# Mutating a nanobody against 5-carboxymethyl-2-hydroxymuconate isomerase

The target is 5-carboxymethyl-2-hydroxymuconate isomerase from a Paracoccaceae bacterium.

Target sequence: MAHLSIEYSENLGRQVDMAAFCEVARQAMAGSGTFPLAGIRVRAYCADHVAIGDGGDDLAFADLILRMGKGRDEATRLQVVEAVYAALENWVRPQITMPFALSLELVEINYPFAEKRLNTIRPALLARGAENV

Starting nanobody, numbered sequentially along the chain: QVQLQESGGGLVQAGGSLRVSCAASGRRANRYTLAWFRQAPGKEREFLAAMNIAGFPKYGDSVRGRFTISRDYAKNSVDLQLDGLRPEDTAVYYCAAGSMFATRFGAEDFEYWGQGTQVTVSS

Co-folded model of the target and the binder:
Amino acid sequence: MAHLSIEYSENLGRQVDMAAFCEVARQAMAGSGTFPLAGIRVRAYCADHVAIGDGGDDLAFADLILRMGKGRDEATRLQVVEAVYAALENWVRPQITMPFALSLELVEINYPFAEKRLNTIRPALLARGAENV
Amino acid sequence: QVQLQESGGGLVQAGGSLRVSCAASGRRANRYTLAWFRQAPGKEREFLAAMNIAGFPKYGDSVRGRFTISRDYAKNSVDLQLDGLRPEDTAVYYCAAGSMFATRFGAEDFEYWGQGTQVTVSS
Repeated sequence: MAHLSIEYSENLGRQVDMAAFCEVARQAMAGSGTFPLAGIRVRAYCADHVAIGDGGDDLAFADLILRMGKGRDEATRLQVVEAVYAALENWVRPQITMPFALSLELVEINYPFAEKRLNTIRPALLARGAENV
Repeated sequence: QVQLQESGGGLVQAGGSLRVSCAASGRRANRYTLAWFRQAPGKEREFLAAMNIAGFPKYGDSVRGRFTISRDYAKNSVDLQLDGLRPEDTAVYYCAAGSMFATRFGAEDFEYWGQGTQVTVSS
């Protein structure tokens, strides 16, 4: 499984289409070649209340946590971070007119303390003829 | 609502190179998959290449290795570098825009089209 959680300041959402931001991330994760499609899940949460830097209201952020399964080596994990970060940075940078911080951290899921037996997404994608499921 | 404007077509000798460009403008123009097609007289439009919103390209089989697509997010444009041109590459080259969710690259999968730019390759 590959989960990307996005927390962002509300003022970012006024300049940037966050649904499109999520789709850029999904396509970058899919295009990296590391993740089966059925495992990719991206979501964004608007922070209702923020306090940033010096307390100015013109500061913005998007904070990303990618949770992935264990078993990829360090080079693969670094490549995934770069692929996702670069795609988002390239897409978002021309749209931003305020001081902005984009951050991404990769965390490995703490097996065996995780469970995922119920998954009907994978068979549904296979039935559609999707590859790399 | 995206408007597409192609440029860079012209006459070129066989074996030569040419770069065609497509500027996408309008509301939310950065939310589209952008693609290049071509149409020779009497033939159907042929898919050449696409670039998704995350910057990953896809190529048609007939042009893989000869043509290179690139995207400039600041200008919201997509370019197609045409190398090793032959007379059979003579066609009108069209820019197209479709859903950011697009997984198929037939002409019917693209909603917005430019006017086209003529590329003519002389022998």

All structures and binding changes here are computed predictions, not lab measurements.

## 1. Lys58 to Asn

Mutating Lys58 to Asn in the nanobody's CDR2 has essentially no predicted effect on binding. Neither side chain makes lasting contact with the target, which probably explains why the charge is dispensable. The starting design remains the current lead.

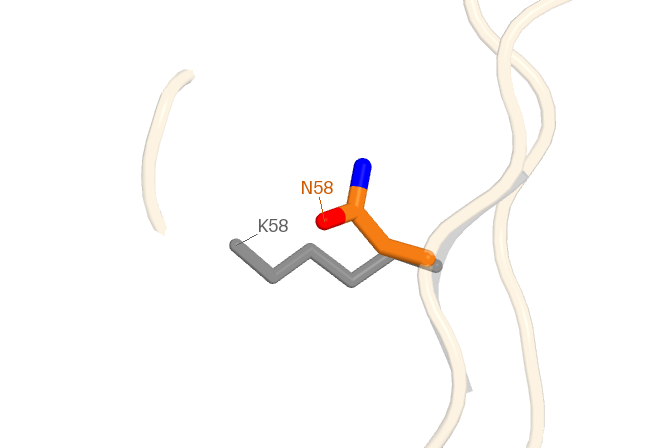
Lys58 to Asn, with the old side chain gray and the new one orange; target residues, blue in close-ups, are too distant to appear. Here and below, any dashes link polar atoms that lie close in one sampled model; a bond that most other predictions lack is treated as absent in the text.

## 2. Ala54 to Glu

Predicted engagement of the target wanes sharply with Ala54 to Glu. This CDR2 alanine nestles against Val24, Gln27 and Ala28 on a target helix, whereas the variant cannot be placed reliably. The snug, largely nonpolar site likely has no room for a long, charged side chain.

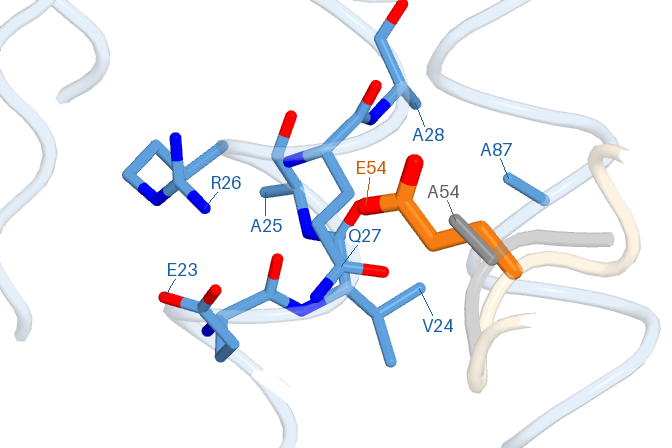
Ala54 to Glu, overlaid on the current lead's pose near target Val24, Gln27 and Ala28.

## 3. Met100 to Leu

With Met100 to Leu in CDR3, the modelled interaction loses much of its strength. The methionine lies against target Ala20 and Glu23, while its backbone hydrogen-bonds to target Gln27. Leucine yields no dependable binding arrangement. Both are hydrophobic, so the difficulty may be leucine's branched shape.

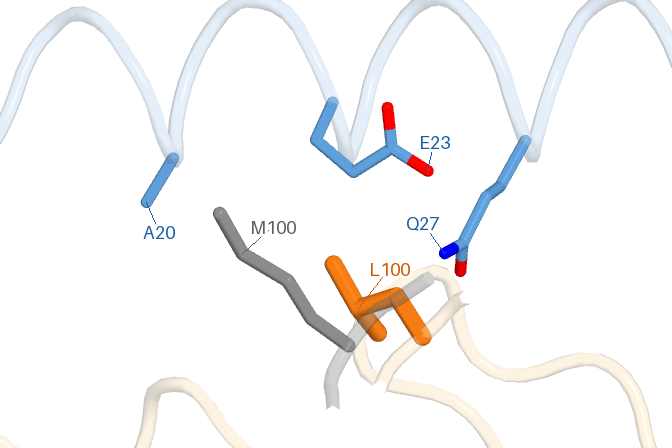
Met100 to Leu, overlaid on the current lead's pose beside target Ala20, Glu23 and Gln27.

## 4. Ile53 to Asn

Ile53 to Asn in CDR2 is predicted to be strongly unfavorable. The isoleucine rests on target Glu23 and Val24 and makes a backbone hydrogen bond to target Gln27. With asparagine the complex becomes uncertain, suggesting that a polar amide cannot replace hydrophobic cover over the valine.

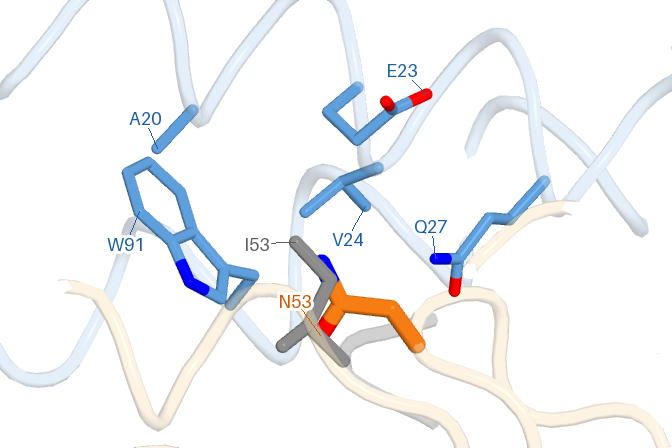
Ile53 to Asn, near target Glu23, Val24, Gln27 and Trp91.

## 5. Arg28 to Glu and Ala54 to Ser

Pairing Arg28 to Glu with Ala54 to Ser makes computed engagement fall steeply. In the current lead, CDR1's Arg28 only grazes target Asp17, while the nanobody's Ala54 sits tight against the helix. The variant finds no convincing placement. Either charge repulsion or a crowded hydroxyl could be responsible.

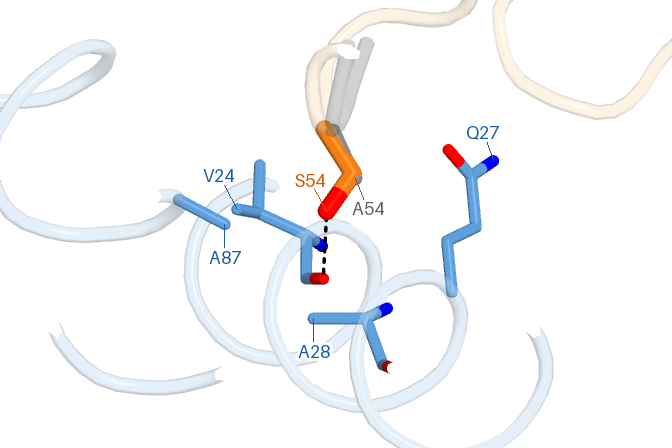
Ala54 to Ser, among target Val24, Gln27, Ala28 and Ala87.

## 6. Phe101 to Arg

With Phe101 to Arg in CDR3, the predicted interaction gains strength over the current lead. Phenylalanine leans on target Glu23 but cannot balance its charge. Arginine keeps that contact and adds a salt bridge, the likely source of the gain. This design becomes the current lead.

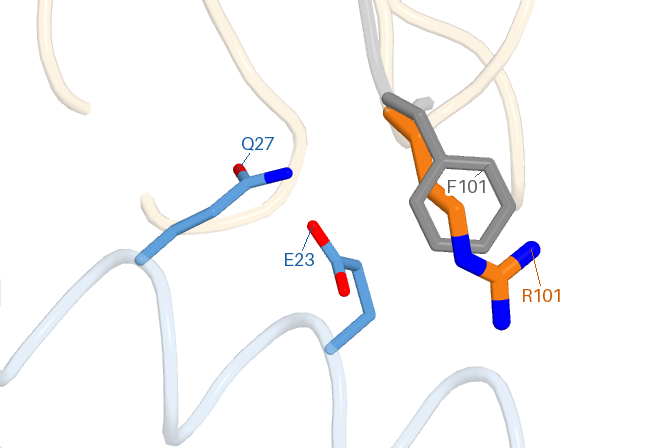
Phe101 to Arg, beside target Glu23 and Gln27.

## 7. Arg28 to Phe and Ala54 to Thr

Arg28 to Phe together with Ala54 to Thr is computed to be highly unfavorable. The nanobody's Arg28 has no stable target contact in the current lead, whereas its Ala54 meets target Val24, Gln27 and Ala28. No reliable complex emerges. Crowding by threonine is plausible, though neither mutation is tested alone.

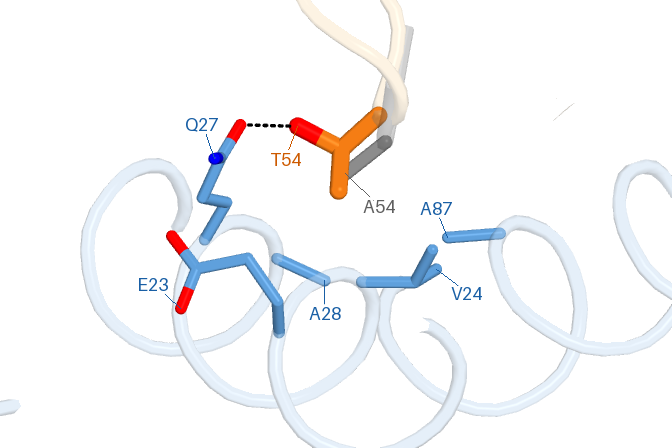
Ala54 to Thr, near target Val24, Gln27 and Ala28.

## 8. Ala102 to Leu

Predicted engagement persists about unchanged with Ala102 to Leu. Neither residue holds a contact with the target from this CDR3 position, so the extra hydrophobic bulk apparently has nothing to cover. The current lead keeps alanine.

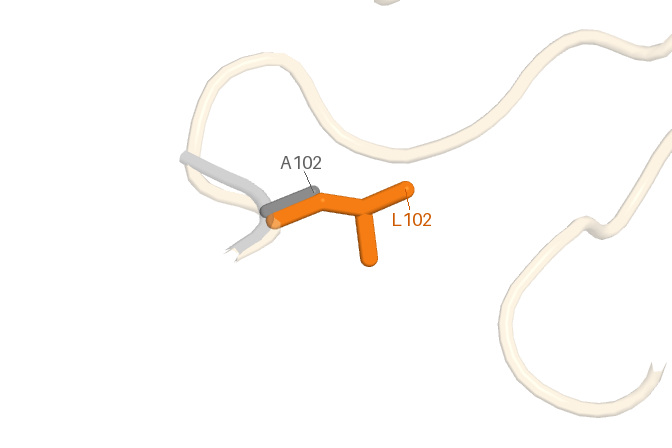
Ala102 to Leu, with no target residue near enough to show.

## 9. Arg31 to Asn

With Arg31 to Asn in CDR1, the modelled interaction gains strength. A salt bridge to target Asp17 gives way to a hydrogen bond. Meanwhile, the nanobody's Arg28 settles against that aspartate, and its Asn30 loses a hydrogen bond to target Gln95. The shorter side chain may let the loop fit better, outweighing the lost salt bridge. Asn31 joins Arg101 in the current lead.

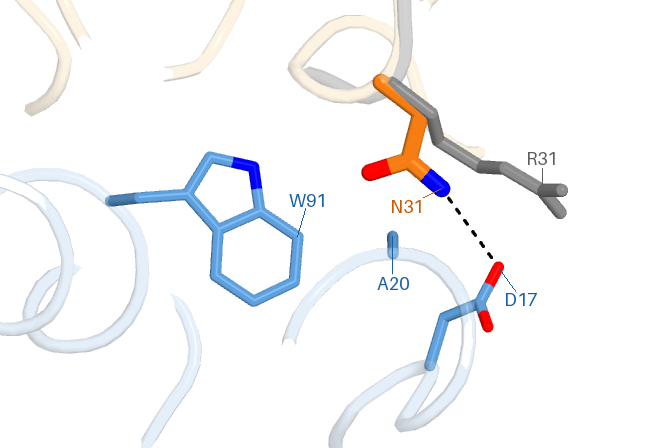
Arg31 to Asn, with target Asp17, Ala20 and Trp91.

## 10. Asn52 to Thr

Asn52 to Thr in CDR2 has no appreciable effect on predicted binding. Threonine still hydrogen-bonds to target Gln27, though it no longer nestles against it. A backbone hydrogen bond to that glutamine shifts from the nanobody's Ile53 to its Ala54, which loses touch with target Ala28. These changes seem to balance out, and the current lead keeps Asn52.

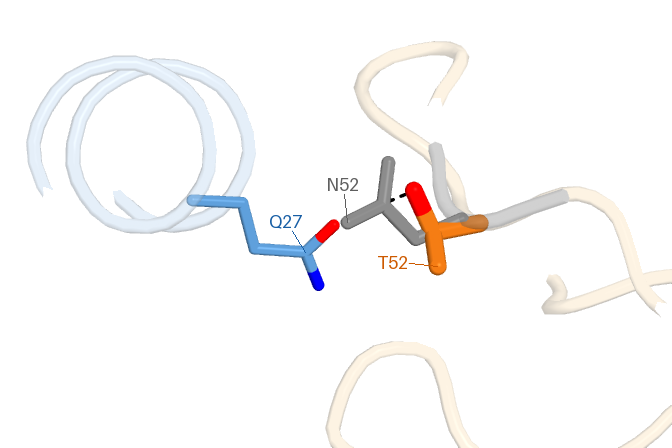
Asn52 to Thr, beside target Gln27.

## 11. Arg28 to Pro and Phe56 to Met

Combining Arg28 to Pro with Phe56 to Met costs the interaction predicted strength. Proline gives up the arginine's contact with target Asp17. In CDR2, the phenylalanine covers target Ala28 and Gly31, while methionine merely brushes target Gln27. A flat ring probably suits the surface formed by those small residues, but either mutation could explain the decline.

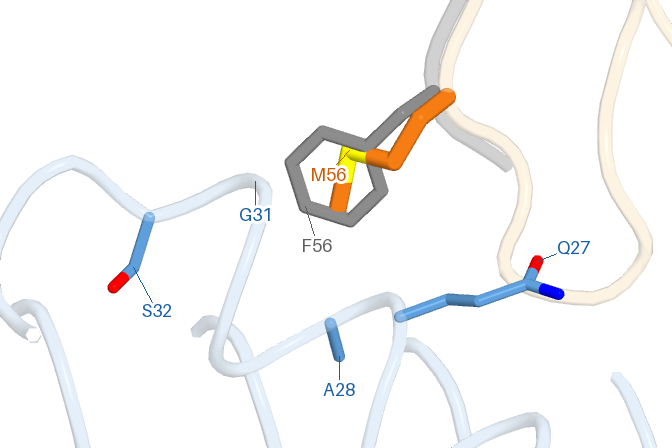
Phe56 to Met, near target Gln27, Ala28, Gly31 and Ser32.

## 12. Asn31 to Asp and Ile53 to Leu

Asn31 to Asp with Ile53 to Leu is predicted to be favorable. Leucine trades contact with target Glu23 for target Trp91, a more natural partner for a hydrophobic side chain. It still touches target Val24 and keeps the backbone bond to target Gln27. The new aspartate rests on target Ala20, but it loses the hydrogen bond to target Asp17 and puts a like charge beside it.

Elsewhere in the nanobody, Ala54 gains a backbone hydrogen bond to target Gln27, Phe56 reaches that glutamine, and Asn52 stops hydrogen-bonding to it. CDR3's Met100 now also meets target Ala19. Better packing may outweigh the repulsion, although neither mutation can be credited alone. Both carry forward into the current lead.

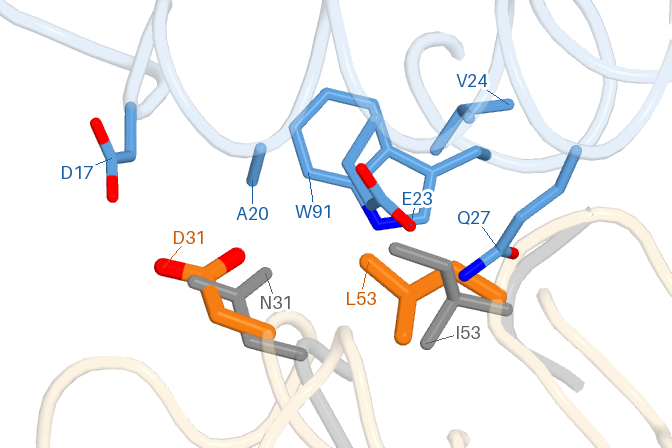
Ile53 to Leu and Asn31 to Asp, with target Asp17, Ala20, Val24, Gln27 and Trp91.

## 13. Met100 to Ala

Modelled engagement wanes with Met100 to Ala. The backbone hydrogen bond to target Gln27 survives, but the contacts with target Ala19, Ala20 and Glu23 disappear. A methyl group seems too short to span this stretch of helix.

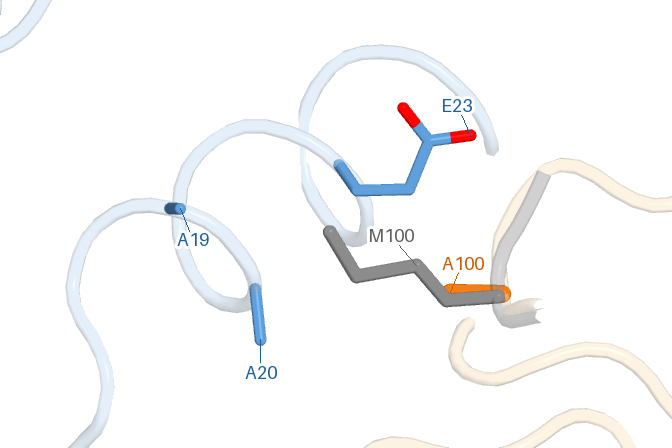
Met100 to Ala, beside target Ala19, Ala20 and Glu23.

## 14. Asp31 to Tyr and Asn52 to His

With Asp31 to Tyr and Asn52 to His, the computed interaction is far weaker than the current lead's. Tyrosine touches target Asp17, Ala20, Trp91 and Gln95, hydrogen-bonding to that glutamine and to the aspartate's backbone. Histidine lies against target Gln27, as asparagine does. However, the nanobody's Phe56 loses target Gln27, and its Met100 loses target Ala19. The contacts do not readily explain so large a drop, or reveal which mutation causes it.

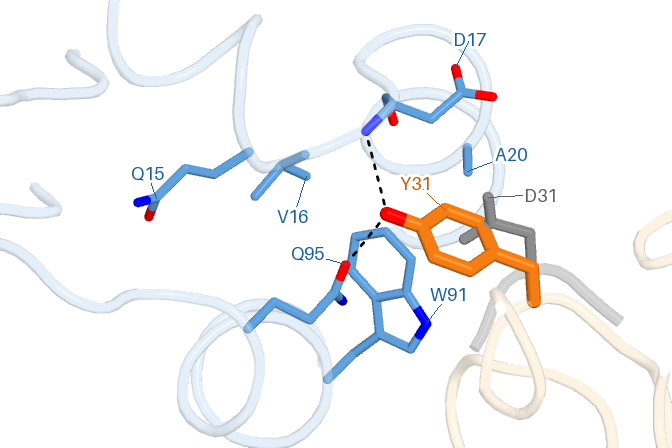
Asp31 to Tyr, among target Asp17, Ala20, Trp91 and Gln95.

## 15. Ala54 to Leu

Ala54 to Leu is expected to be very unfavorable for binding. Alanine fits against target Val24, Gln27 and Ala28, with a backbone bond to the glutamine, while leucine leaves the nanobody without a trustworthy placement. Since a nonpolar replacement fares as poorly as polar ones, size looks like the main constraint.

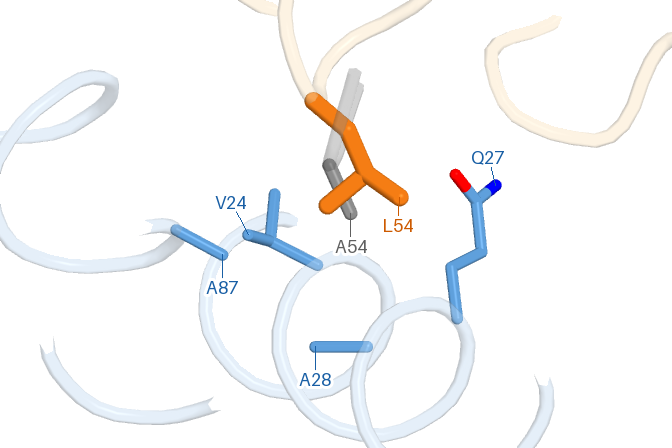
Ala54 to Leu, among target Val24, Gln27, Ala28 and Ala87.

## 16. Met100 to Pro

Predicted engagement drops sharply with Met100 to Pro. Proline retains the backbone hydrogen bond to target Gln27 but loses target Ala19, Ala20 and Glu23, and the nanobody's Phe56 loses contact with the glutamine. The penalty exceeds alanine's, perhaps because the rigid ring also strains CDR3.

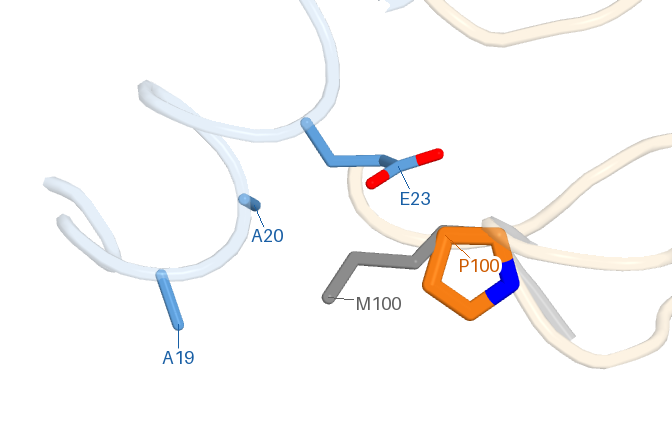
Met100 to Pro, beside target Ala19, Ala20 and Glu23.

## The resulting nanobody

Design 12 is the best overall, with far better predicted binding than the start and a confidently modelled interface. Its net mutations are Arg31 to Asp, Ile53 to Leu and Phe101 to Arg.

Final sequence: QVQLQESGGGLVQAGGSLRVSCAASGRRANDYTLAWFRQAPGKEREFLAAMNLAGFPKYGDSVRGRFTISRDYAKNSVDLQLDGLRPEDTAVYYCAAGSMRATRFGAEDFEYWGQGTQVTVSS

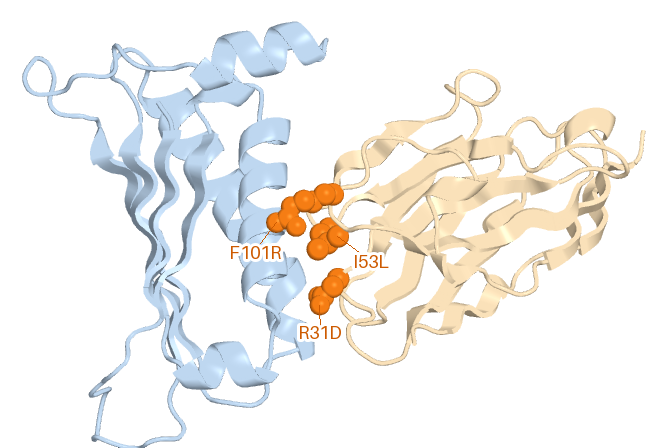
The final complex, with the target pale blue, the nanobody pale orange and the side chains that differ from the start as orange spheres.

## What this target wants

The predictions favor a close fit along the target helix from Ala19 to Gly31, with nanobody positions 53, 54 and 100 making backbone hydrogen bonds to target Gln27. In CDR2, they favor a hydrophobic residue such as leucine at 53, tiny alanine at 54 and probably an aromatic ring at 56, while 52 tolerates asparagine or threonine. In CDR3, they favor long, unbranched methionine at 100 and positively charged arginine at 101, facing target Glu23.

In CDR1, the better designs have a compact polar residue at 31, and the best pairs its Arg28 with target Asp17 in a salt bridge. The nanobody's Asn30 and framework Tyr73 complete the interface around target Trp91, though neither is varied.

The predictions argue against enlarging position 54, making 53 polar, or putting a short, branched or rigid residue at 100. They show no gain from the mutations at 58 and 102, which lie outside the interface.